Designing a minibinder against a Helicobacter CoA-binding protein

The target is a CoA-binding protein from Helicobacter.

Target sequence: MQIQELLKISKNIAIIGLSPLPSKPSFQVASYLQTKGYKIFPIYPRGEEILGEKVYKDLDELQEEMDIFLIFRNGEKCYTITQEILSSFKPKVIWLQLGICNQEAKALAVQKGVMFVQDCCIKIEREKYECKKV

Starting binder sequence: SELRRELVARAEERIEALAEALAGKANFTELDVQRLINQMEALVGEIEELSDEEDDESERKLAADIERRVAELVREEAQ

Structure prediction before any mutation:
């Protein structure tokens, strides 16, 4: 499946490391995704709401399937996070944002048949399918 | 904790200052700047996610690592 097709069919996006501070890239990307109709599930250890959505303190609190797990965490932590995701979920993609890479997490996701994207900004990719205007 | 919030605030200020400095440089693409900011924000997130049982020394060590990373980037830009 290509990234553009994935973004067209996705609805639920869990965002791990979504900051409540509006100046943060994670917040700005999440806000952008909301303007495009995605439902955001903030995964963050504290607080009640981010961008008007309930904050989930851990993955166990999620009661729905996720199309995308979007990760704004240090690359060294992403293997463990990927293990945790794959222990309970089967998303269409696990997506490490721009600047974040983990080859071991990639290998694990591929082994489980889950698409893996890293070092890639989901906002930039979503903007690409804004149709060309004549 | 209050110490945690202070550490986060200082890191945020340095990240913002770095982003402004790099945005004016012809040799840095916008993508390179964003990549770097995301890496630093991910490190700051580790401070936010420390359990309340972590001691102040662990929090200070992490903040020092972040400050070291920022200083390295500033030094690299000066060249």
């Amino acid at each position: 499946m290509q990234i553009q097709e994935l973004l067209k069919i996705s609805k639920n996006i869990a965002i791990i490391g979504l900051s409540p501070l509006p100046s943060k890239p994670s917040f700005q990307v999440a806000s952008y995704l909301q303007t495009k109709g995605y439902k955001i599930f903030p995964i963050y250890p504290r607080g009640e709401e981010i961008l008007g959505e309930k904050v989930y303190k851990d993955l166990d609190e999620l009661q729905e399937e996720m199309d995308i797990f979007l990760i704004f965490r240090n690359g060294e932590k992403c293997y463990t996070i990927t293990q945790e995701i794959l222990s309970s979920f089967k998303p269409k993609v696990i997506w490490l944002q721009l600047g974040i890479c983990n080859q071991e997490a990639k290998a694990l996701a591929v082994q489980k048949g889950v698409m893996f994207v890293q070092d890639c900004c989901i906002k930039i990719e979503r903007e690409k399918y804004e149709c060309k205007k004549v | 904790s209050e110490l945690r919030r202070e550490l986060v605030a200082r890191a945020e200020e340095r990240i913002e200052a770095l982003a402004e400095a790099l945005a004016g440089k012809a040799n840095f693409t916008e993508l390179d700047v964003q990549r770097l900011i995301n890496q630093m924000e991910a490190l700051v997130g580790e401070i936010e996610e420390l359990s309340d049982e972590e001691d102040d020394e662990s929090e200070r060590k992490l903040a020092a690592d972040i400050e070291r990373r920022v200083a390295e980037l500033v030094r690299e830009e000066a060249q």

All structures and effects on binding described here come from a structure prediction model and are plausible estimates, not measurements.

1. The first candidate changes Glu41 to Gln in the binder's second helix, where the glutamate rests against target Lys24 and Pro25 and forms a salt bridge with the lysine. Predicted affinity is higher, and this becomes the parent sequence, on which further mutations are made. Gln41 hydrogen-bonds to target Lys24 and still touches Pro25, so a neutral polar group appears sufficient. Contacts also shift along the helix, and a new salt bridge from binder Glu46 to target Arg73 may contribute.

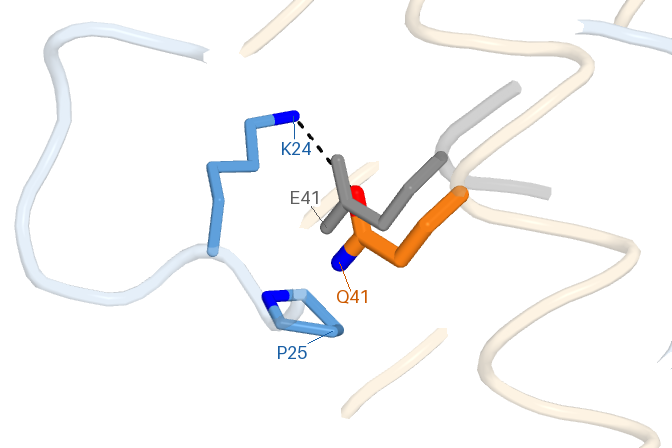
Glu41 to Gln beside target Lys24 and Pro25, with the old side chain gray, the new one orange and target residues blue. Here and below, any dashes link polar atoms that lie close in one sampled model; the discussion ignores those that don't recur across predictions.

2. This candidate combines Asn38 to Ala, Asp52 to Glu and Arg69 to Lys. Asn38 hydrogen-bonds to the backbone of target Leu98, while Asp52 in a loop and Arg69 in helix 3 pair with target Arg46 and Glu76, respectively. The candidate comes out behind in the prediction. Alanine cannot make the side-chain hydrogen bond, and both salt bridges disappear despite the conserved charges, suggesting that side-chain geometry matters too.

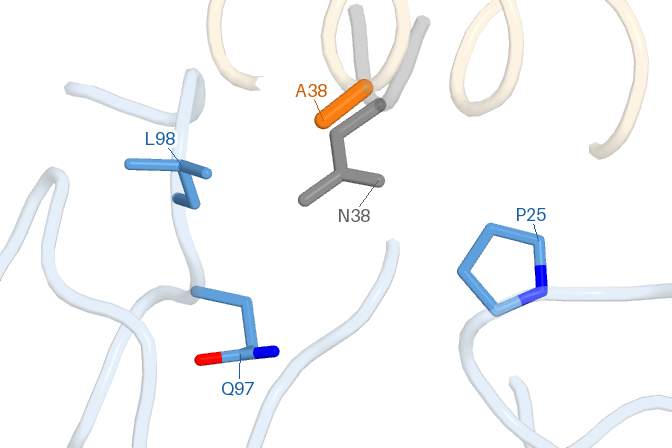
Asn38 to Ala near target Pro25, Gln97 and Leu98.

3. Leu31 to Arg and Val44 to Glu both alter helix 2, where the leucine lies against target Leu98 and the valine grazes target Lys24. By the model, this candidate is far less likely to bind. It cannot be placed reliably on the target, so its contacts are unknown. Introducing charge at either nonpolar position may disturb packing.

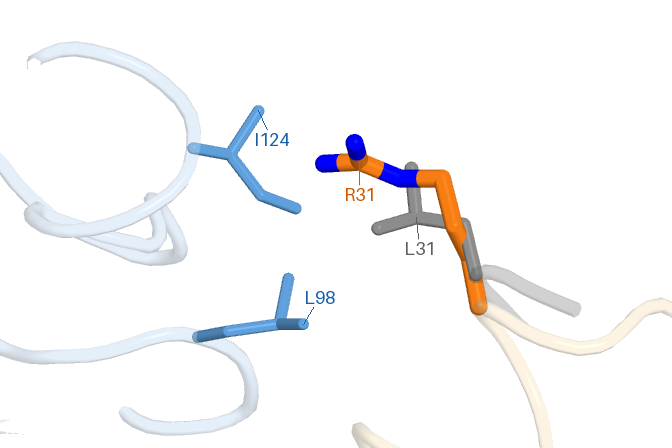
Leu31 to Arg near target Leu98 and Ile124.

4. Glu46 to Arg and Glu49 to Arg replace two helix 2 residues that form salt bridges with target Arg73. Predicted affinity is much lower, and no dependable binding arrangement emerges. Repulsion is a likely cause, since the target already presents positive charge here through Arg73 and Lys77.

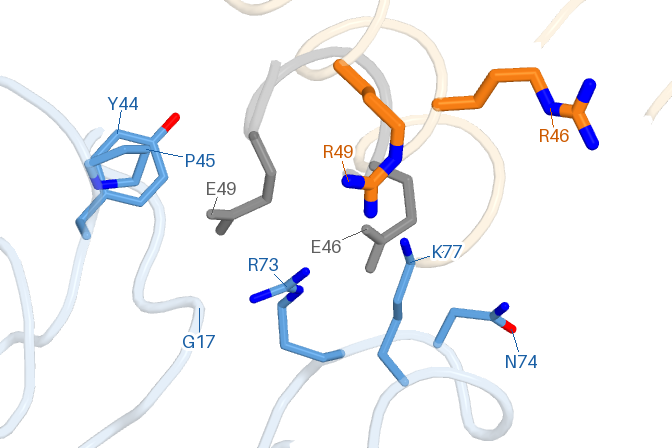
Glu46 to Arg and Glu49 to Arg, overlaid on the parent's pose near target Tyr44, Arg73 and Lys77.

5. Next come Leu31 to Ile and Val33 to Leu in helix 2, with Asp55 to Ser in a loop. Only Leu31 has a steady partner, target Leu98. The predicted effect is positive, and all three mutations enter the parent sequence. Ile31 keeps the nonpolar contact, and the other two positions still make no lasting contact, so the interface offers no clear explanation for the gain.

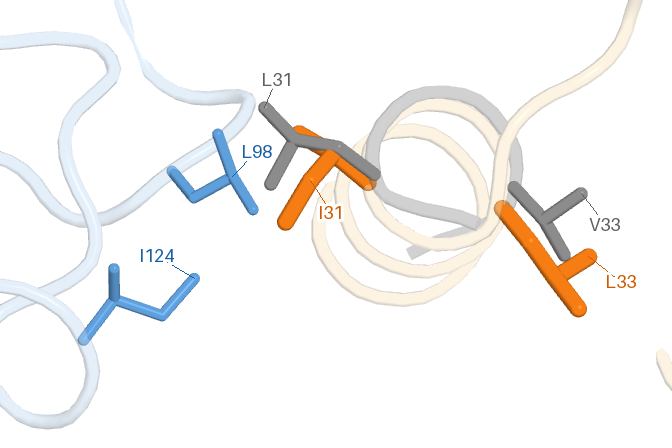
Leu31 to Ile and Val33 to Leu, with target Leu98 and Ile124.

6. Gln34 to Phe accompanies Glu46 to Trp in helix 2. Gln34 brushes target Leu98 and Ile124, whereas Glu46 pairs with target Arg73, hydrogen-bonds to the backbone of target Asn74 and touches target Lys77. The candidate falls far behind in the prediction, with its position on the target unresolved. Losing the acid probably costs polar interactions, although either aromatic ring could also be too bulky.

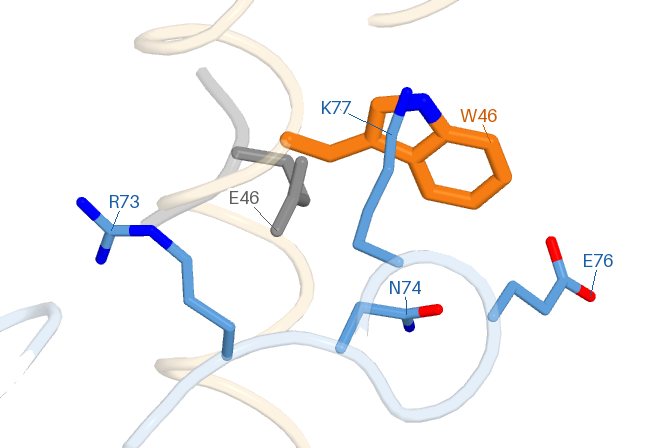
Glu46 to Trp near target Arg73, Asn74, Glu76 and Lys77.

7. This candidate carries Arg4 to His, Gln39 to Leu and Gln41 to Phe. Arg4, in helix 1, sits near the like charge of target Arg46, Gln39 hydrogen-bonds to the backbone of target Gly99, and Gln41 to target Lys24. The predicted effect is strongly negative. His4 has no stable partner, Leu39 only skims target Gly99, and Phe41 lies against target Lys24 and Pro25. Nonpolar side chains cannot replace the glutamines' hydrogen bonds, which may explain part of the loss.

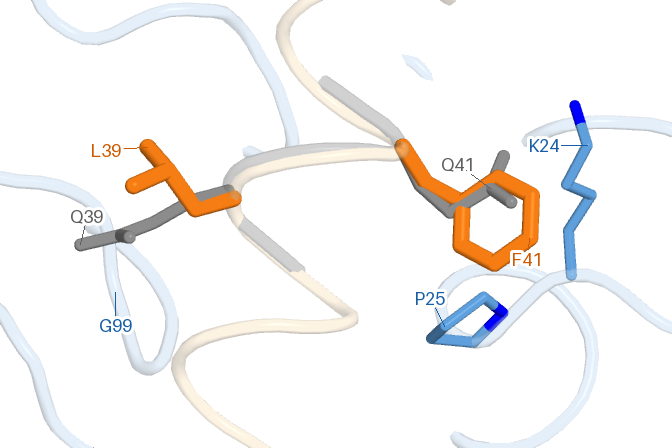
Gln41 to Phe and Gln39 to Leu near target Lys24, Pro25 and Gly99.

8. Ile31 to Arg, Glu46 to Asp and Glu48 to Ala are spread along helix 2. Ile31 touches target Leu98, Glu46 pairs with target Arg73, and Glu48 pairs with target Lys24 while its backbone hydrogen-bonds to target Arg46. Predicted affinity is much lower, and the model finds no convincing complex. Arg31 also appears in candidate 3, which makes it a suspect, but the changes to the two acids could contribute.

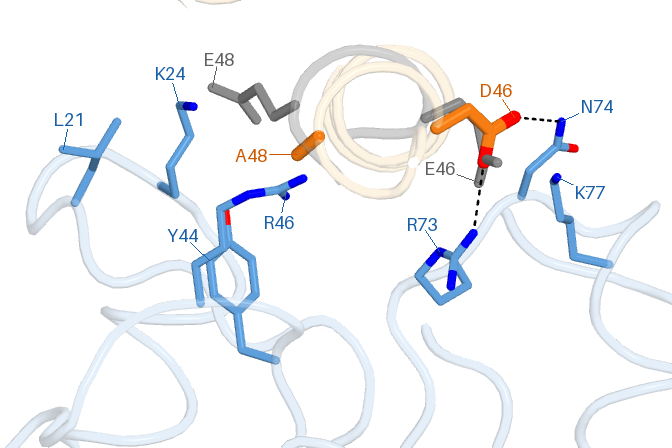
Glu46 to Asp and Glu48 to Ala near target Lys24, Arg46, Arg73 and Asn74.

9. Gln34 to Ala, Ala42 to Gly and Leu43 to Tyr also lie in helix 2. Gln34 lightly touches target Leu98 and Ile124, Ala42 meets target Arg73, and Leu43 rests on target Asn74. The model rates this candidate much less likely to bind. Tyr43 retains the contact with target Asn74, but Ala34 and Gly42 make only glancing contacts. Glycine may both loosen the packing and destabilize the helix, though its effect is not isolated.

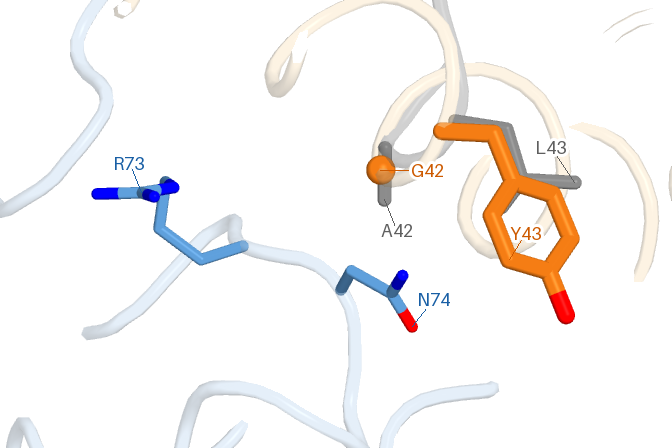
Ala42 to Gly and Leu43 to Tyr near target Arg73 and Asn74.

10. A single mutation, Arg4 to Tyr, removes the helix 1 positive charge that lies near target Arg46. The candidate comes out far behind in the prediction. Tyr4 makes no persistent contact with the target. Relieving repulsion would ordinarily help, so the contacts do not explain this result; the arginine may instead support the binder's own structure.

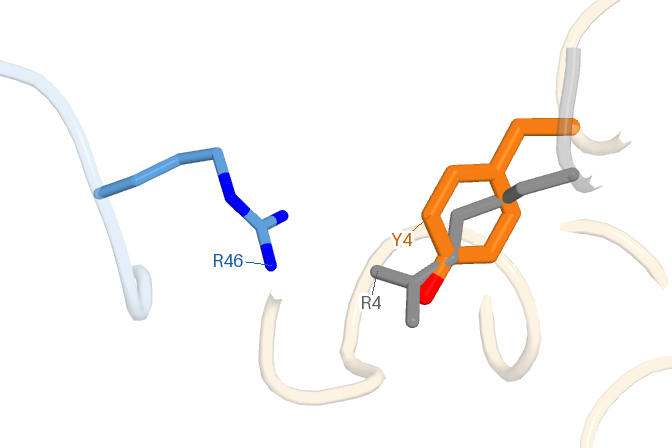
Arg4 to Tyr, with target Arg46.

11. Arg35 to Lys is paired with Glu49 to Gln in helix 2. Arg35 lies across target Leu98 and Gly99 and forms a salt bridge with target Asp119, while Glu49 touches target Tyr44 and Pro45 and pairs with target Arg73. The predicted effect is large and negative, leaving the binding geometry uncertain. Lysine may not reproduce arginine's reach, and glutamine cannot form a salt bridge, so either could be responsible.

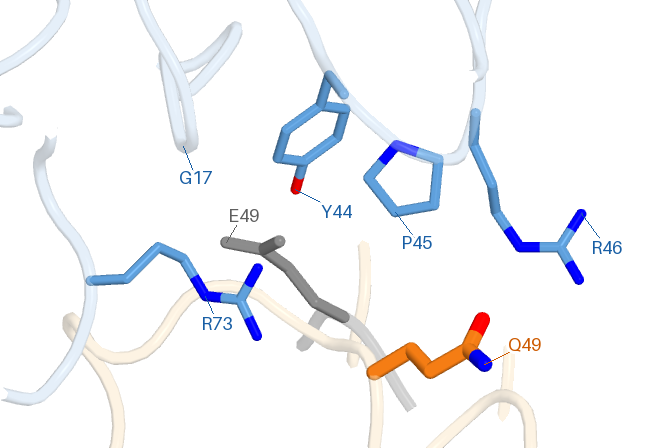
Glu49 to Gln near target Tyr44, Pro45 and Arg73.

12. Arg35 to Glu and Glu46 to Leu change the binder's salt-bridge partners for target Asp119 and Arg73, respectively. Binding is far less likely, by the model, which yields no trustworthy placement. An acid facing the target's aspartate and a hydrocarbon facing its arginine would plausibly undo charge pairing at two separate points on helix 2.

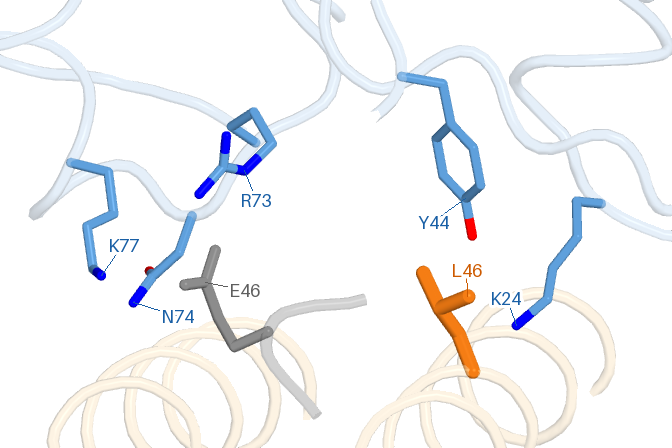
Glu46 to Leu, overlaid on the parent's pose near target Arg73, Asn74 and Lys77.

13. Ile47 to Leu in helix 2 and Val74 to Ala in helix 3 alter residues with no sustained target contact. This candidate comes out ahead in the prediction and becomes the parent sequence. Neither new residue engages the target, and binder Arg35 loses its close packing against target Asp119 while keeping the salt bridge. These contacts do not account for the gain, which might arise from how the binder's helices fit together.

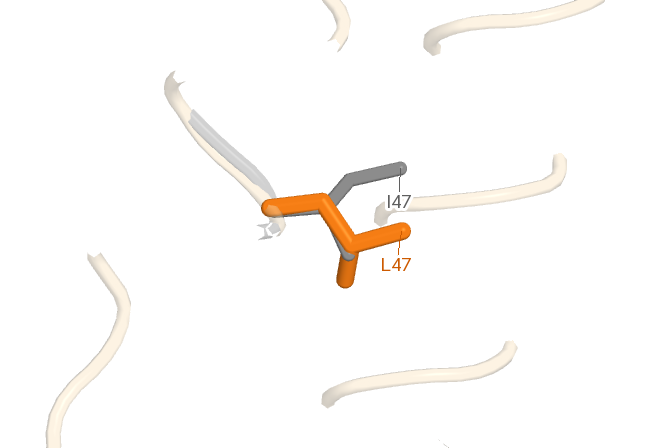
Ile47 to Leu, with no target residue close enough to draw.

14. Ala11 to Leu is combined with Glu46 to Asp. Ala11, in helix 1, has no regular target partner, while Glu46 engages target Arg73, Asn74 and Lys77. Predicted affinity is higher, and both mutations pass into the parent sequence. Asp46 keeps the salt bridge and packing, and hydrogen-bonds to the side chain of target Asn74 instead of its backbone. The shorter acid may fit this site better, or Leu11, still without a target contact, may stabilize the binder. The loss in candidate 8 therefore probably involves its other mutations.

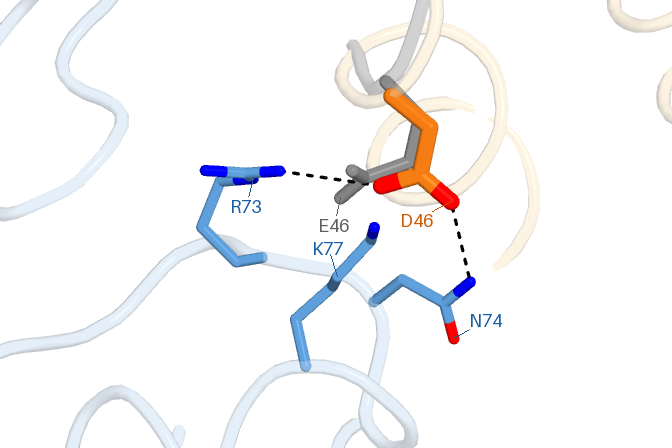
Glu46 to Asp near target Arg73, Asn74 and Lys77.

15. This candidate changes Gln34 to Glu and Glu49 to Tyr. Gln34 now rests on target Leu98, and Glu49 touches target Tyr44 and Pro45 while pairing with target Arg73. The predicted effect is negative. Glu34 still meets target Leu98, and Tyr49 keeps the packing and adds hydrogen bonds to the backbones of target Gly17 and Ile43. Binder Glu48 also gains one to target Tyr44. These additions apparently fail to offset the lost salt bridge, the new charge beside a nonpolar residue, or both.

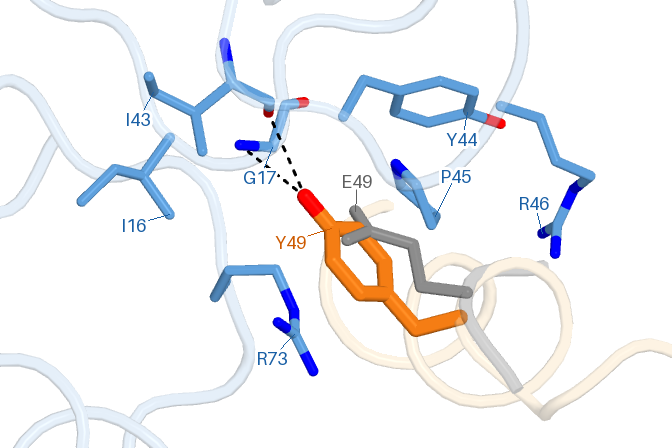
Glu49 to Tyr near target Gly17, Ile43, Tyr44, Pro45 and Arg73.

16. Ala42 to Gln and Asp46 to Ile alter successive turns of helix 2, where the alanine sits against target Arg73 and the aspartate forms a salt bridge with it. Predicted affinity is far lower, and the complex is too uncertain to assign contacts. Isoleucine lacks the acid's charge and hydrogen-bonding ability, while glutamine may crowd a space suited to alanine.

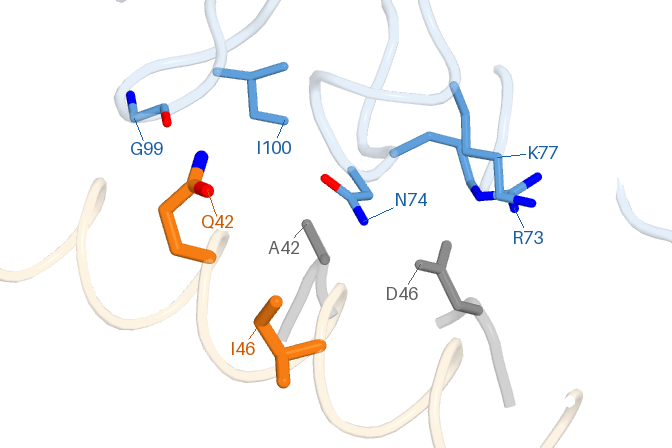
Asp46 to Ile and Ala42 to Gln, overlaid on the parent's pose near target Arg73, Asn74 and Lys77.

17. Asp46 to Gln and Glu49 to Trp substitute an amide and an aromatic ring for the acids paired with target Arg73. The prediction puts this candidate far behind the parent sequence, and gives it no well-defined position on the target. Neither replacement is positive, unlike those in candidate 4, so simply losing both acids may be enough, although tryptophan's bulk could also interfere.

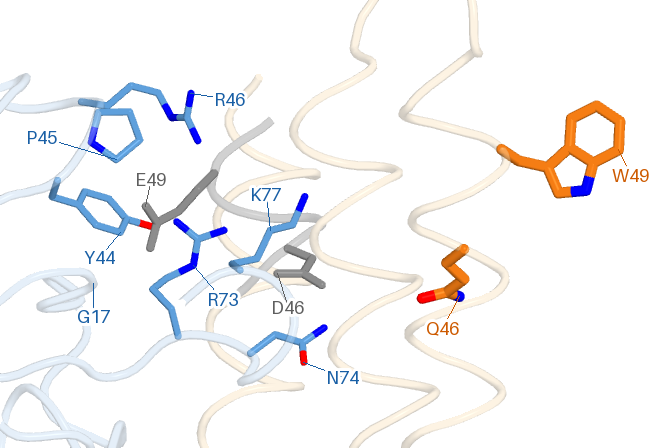
Glu49 to Trp and Asp46 to Gln, overlaid on the parent's pose near target Tyr44, Arg73 and Asn74.

The best design overall is candidate 14, whose predicted affinity is much higher than that of the starting binder. It carries Ala11 to Leu, Leu31 to Ile, Val33 to Leu, Glu41 to Gln, Glu46 to Asp, Ile47 to Leu, Asp55 to Ser and Val74 to Ala.

Final binder sequence: SELRRELVARLEERIEALAEALAGKANFTEIDLQRLINQMQALVGDLEELSDEESDESERKLAADIERRVAELAREEAQ

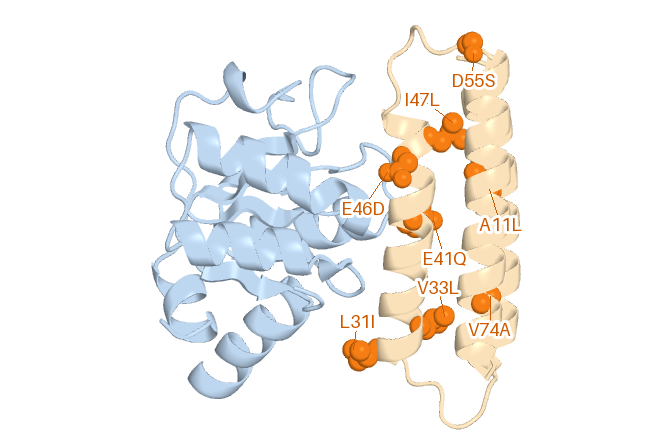
The final complex, with the target pale blue, the binder pale orange and side chains that differ from the start as orange spheres.

Against this target, the predictions favor a largely polar interface carried by binder helix 2. Acids at positions 46 and 49 pair with target Arg73, Arg35 pairs with target Asp119, and Gln41, Glu12 and Glu48 engage target Lys24. The amides of binder Asn38 and Gln39 hydrogen-bond to the target backbone at Leu98 and Gly99. Position 31 appears to suit an aliphatic side chain and position 42 an alanine, while binder Asp52 and Arg69 add salt bridges from outside the helix.

The predictions also favor keeping binder Arg4, despite the nearby like charge. They disfavor designs that remove the acid at 46 or 49, replace Arg35, put arginine at 31 or glycine at 42, or trade the hydrogen-bonding amides for nonpolar groups. Most of these preferences are inferred from combined mutations, so each position's share remains uncertain.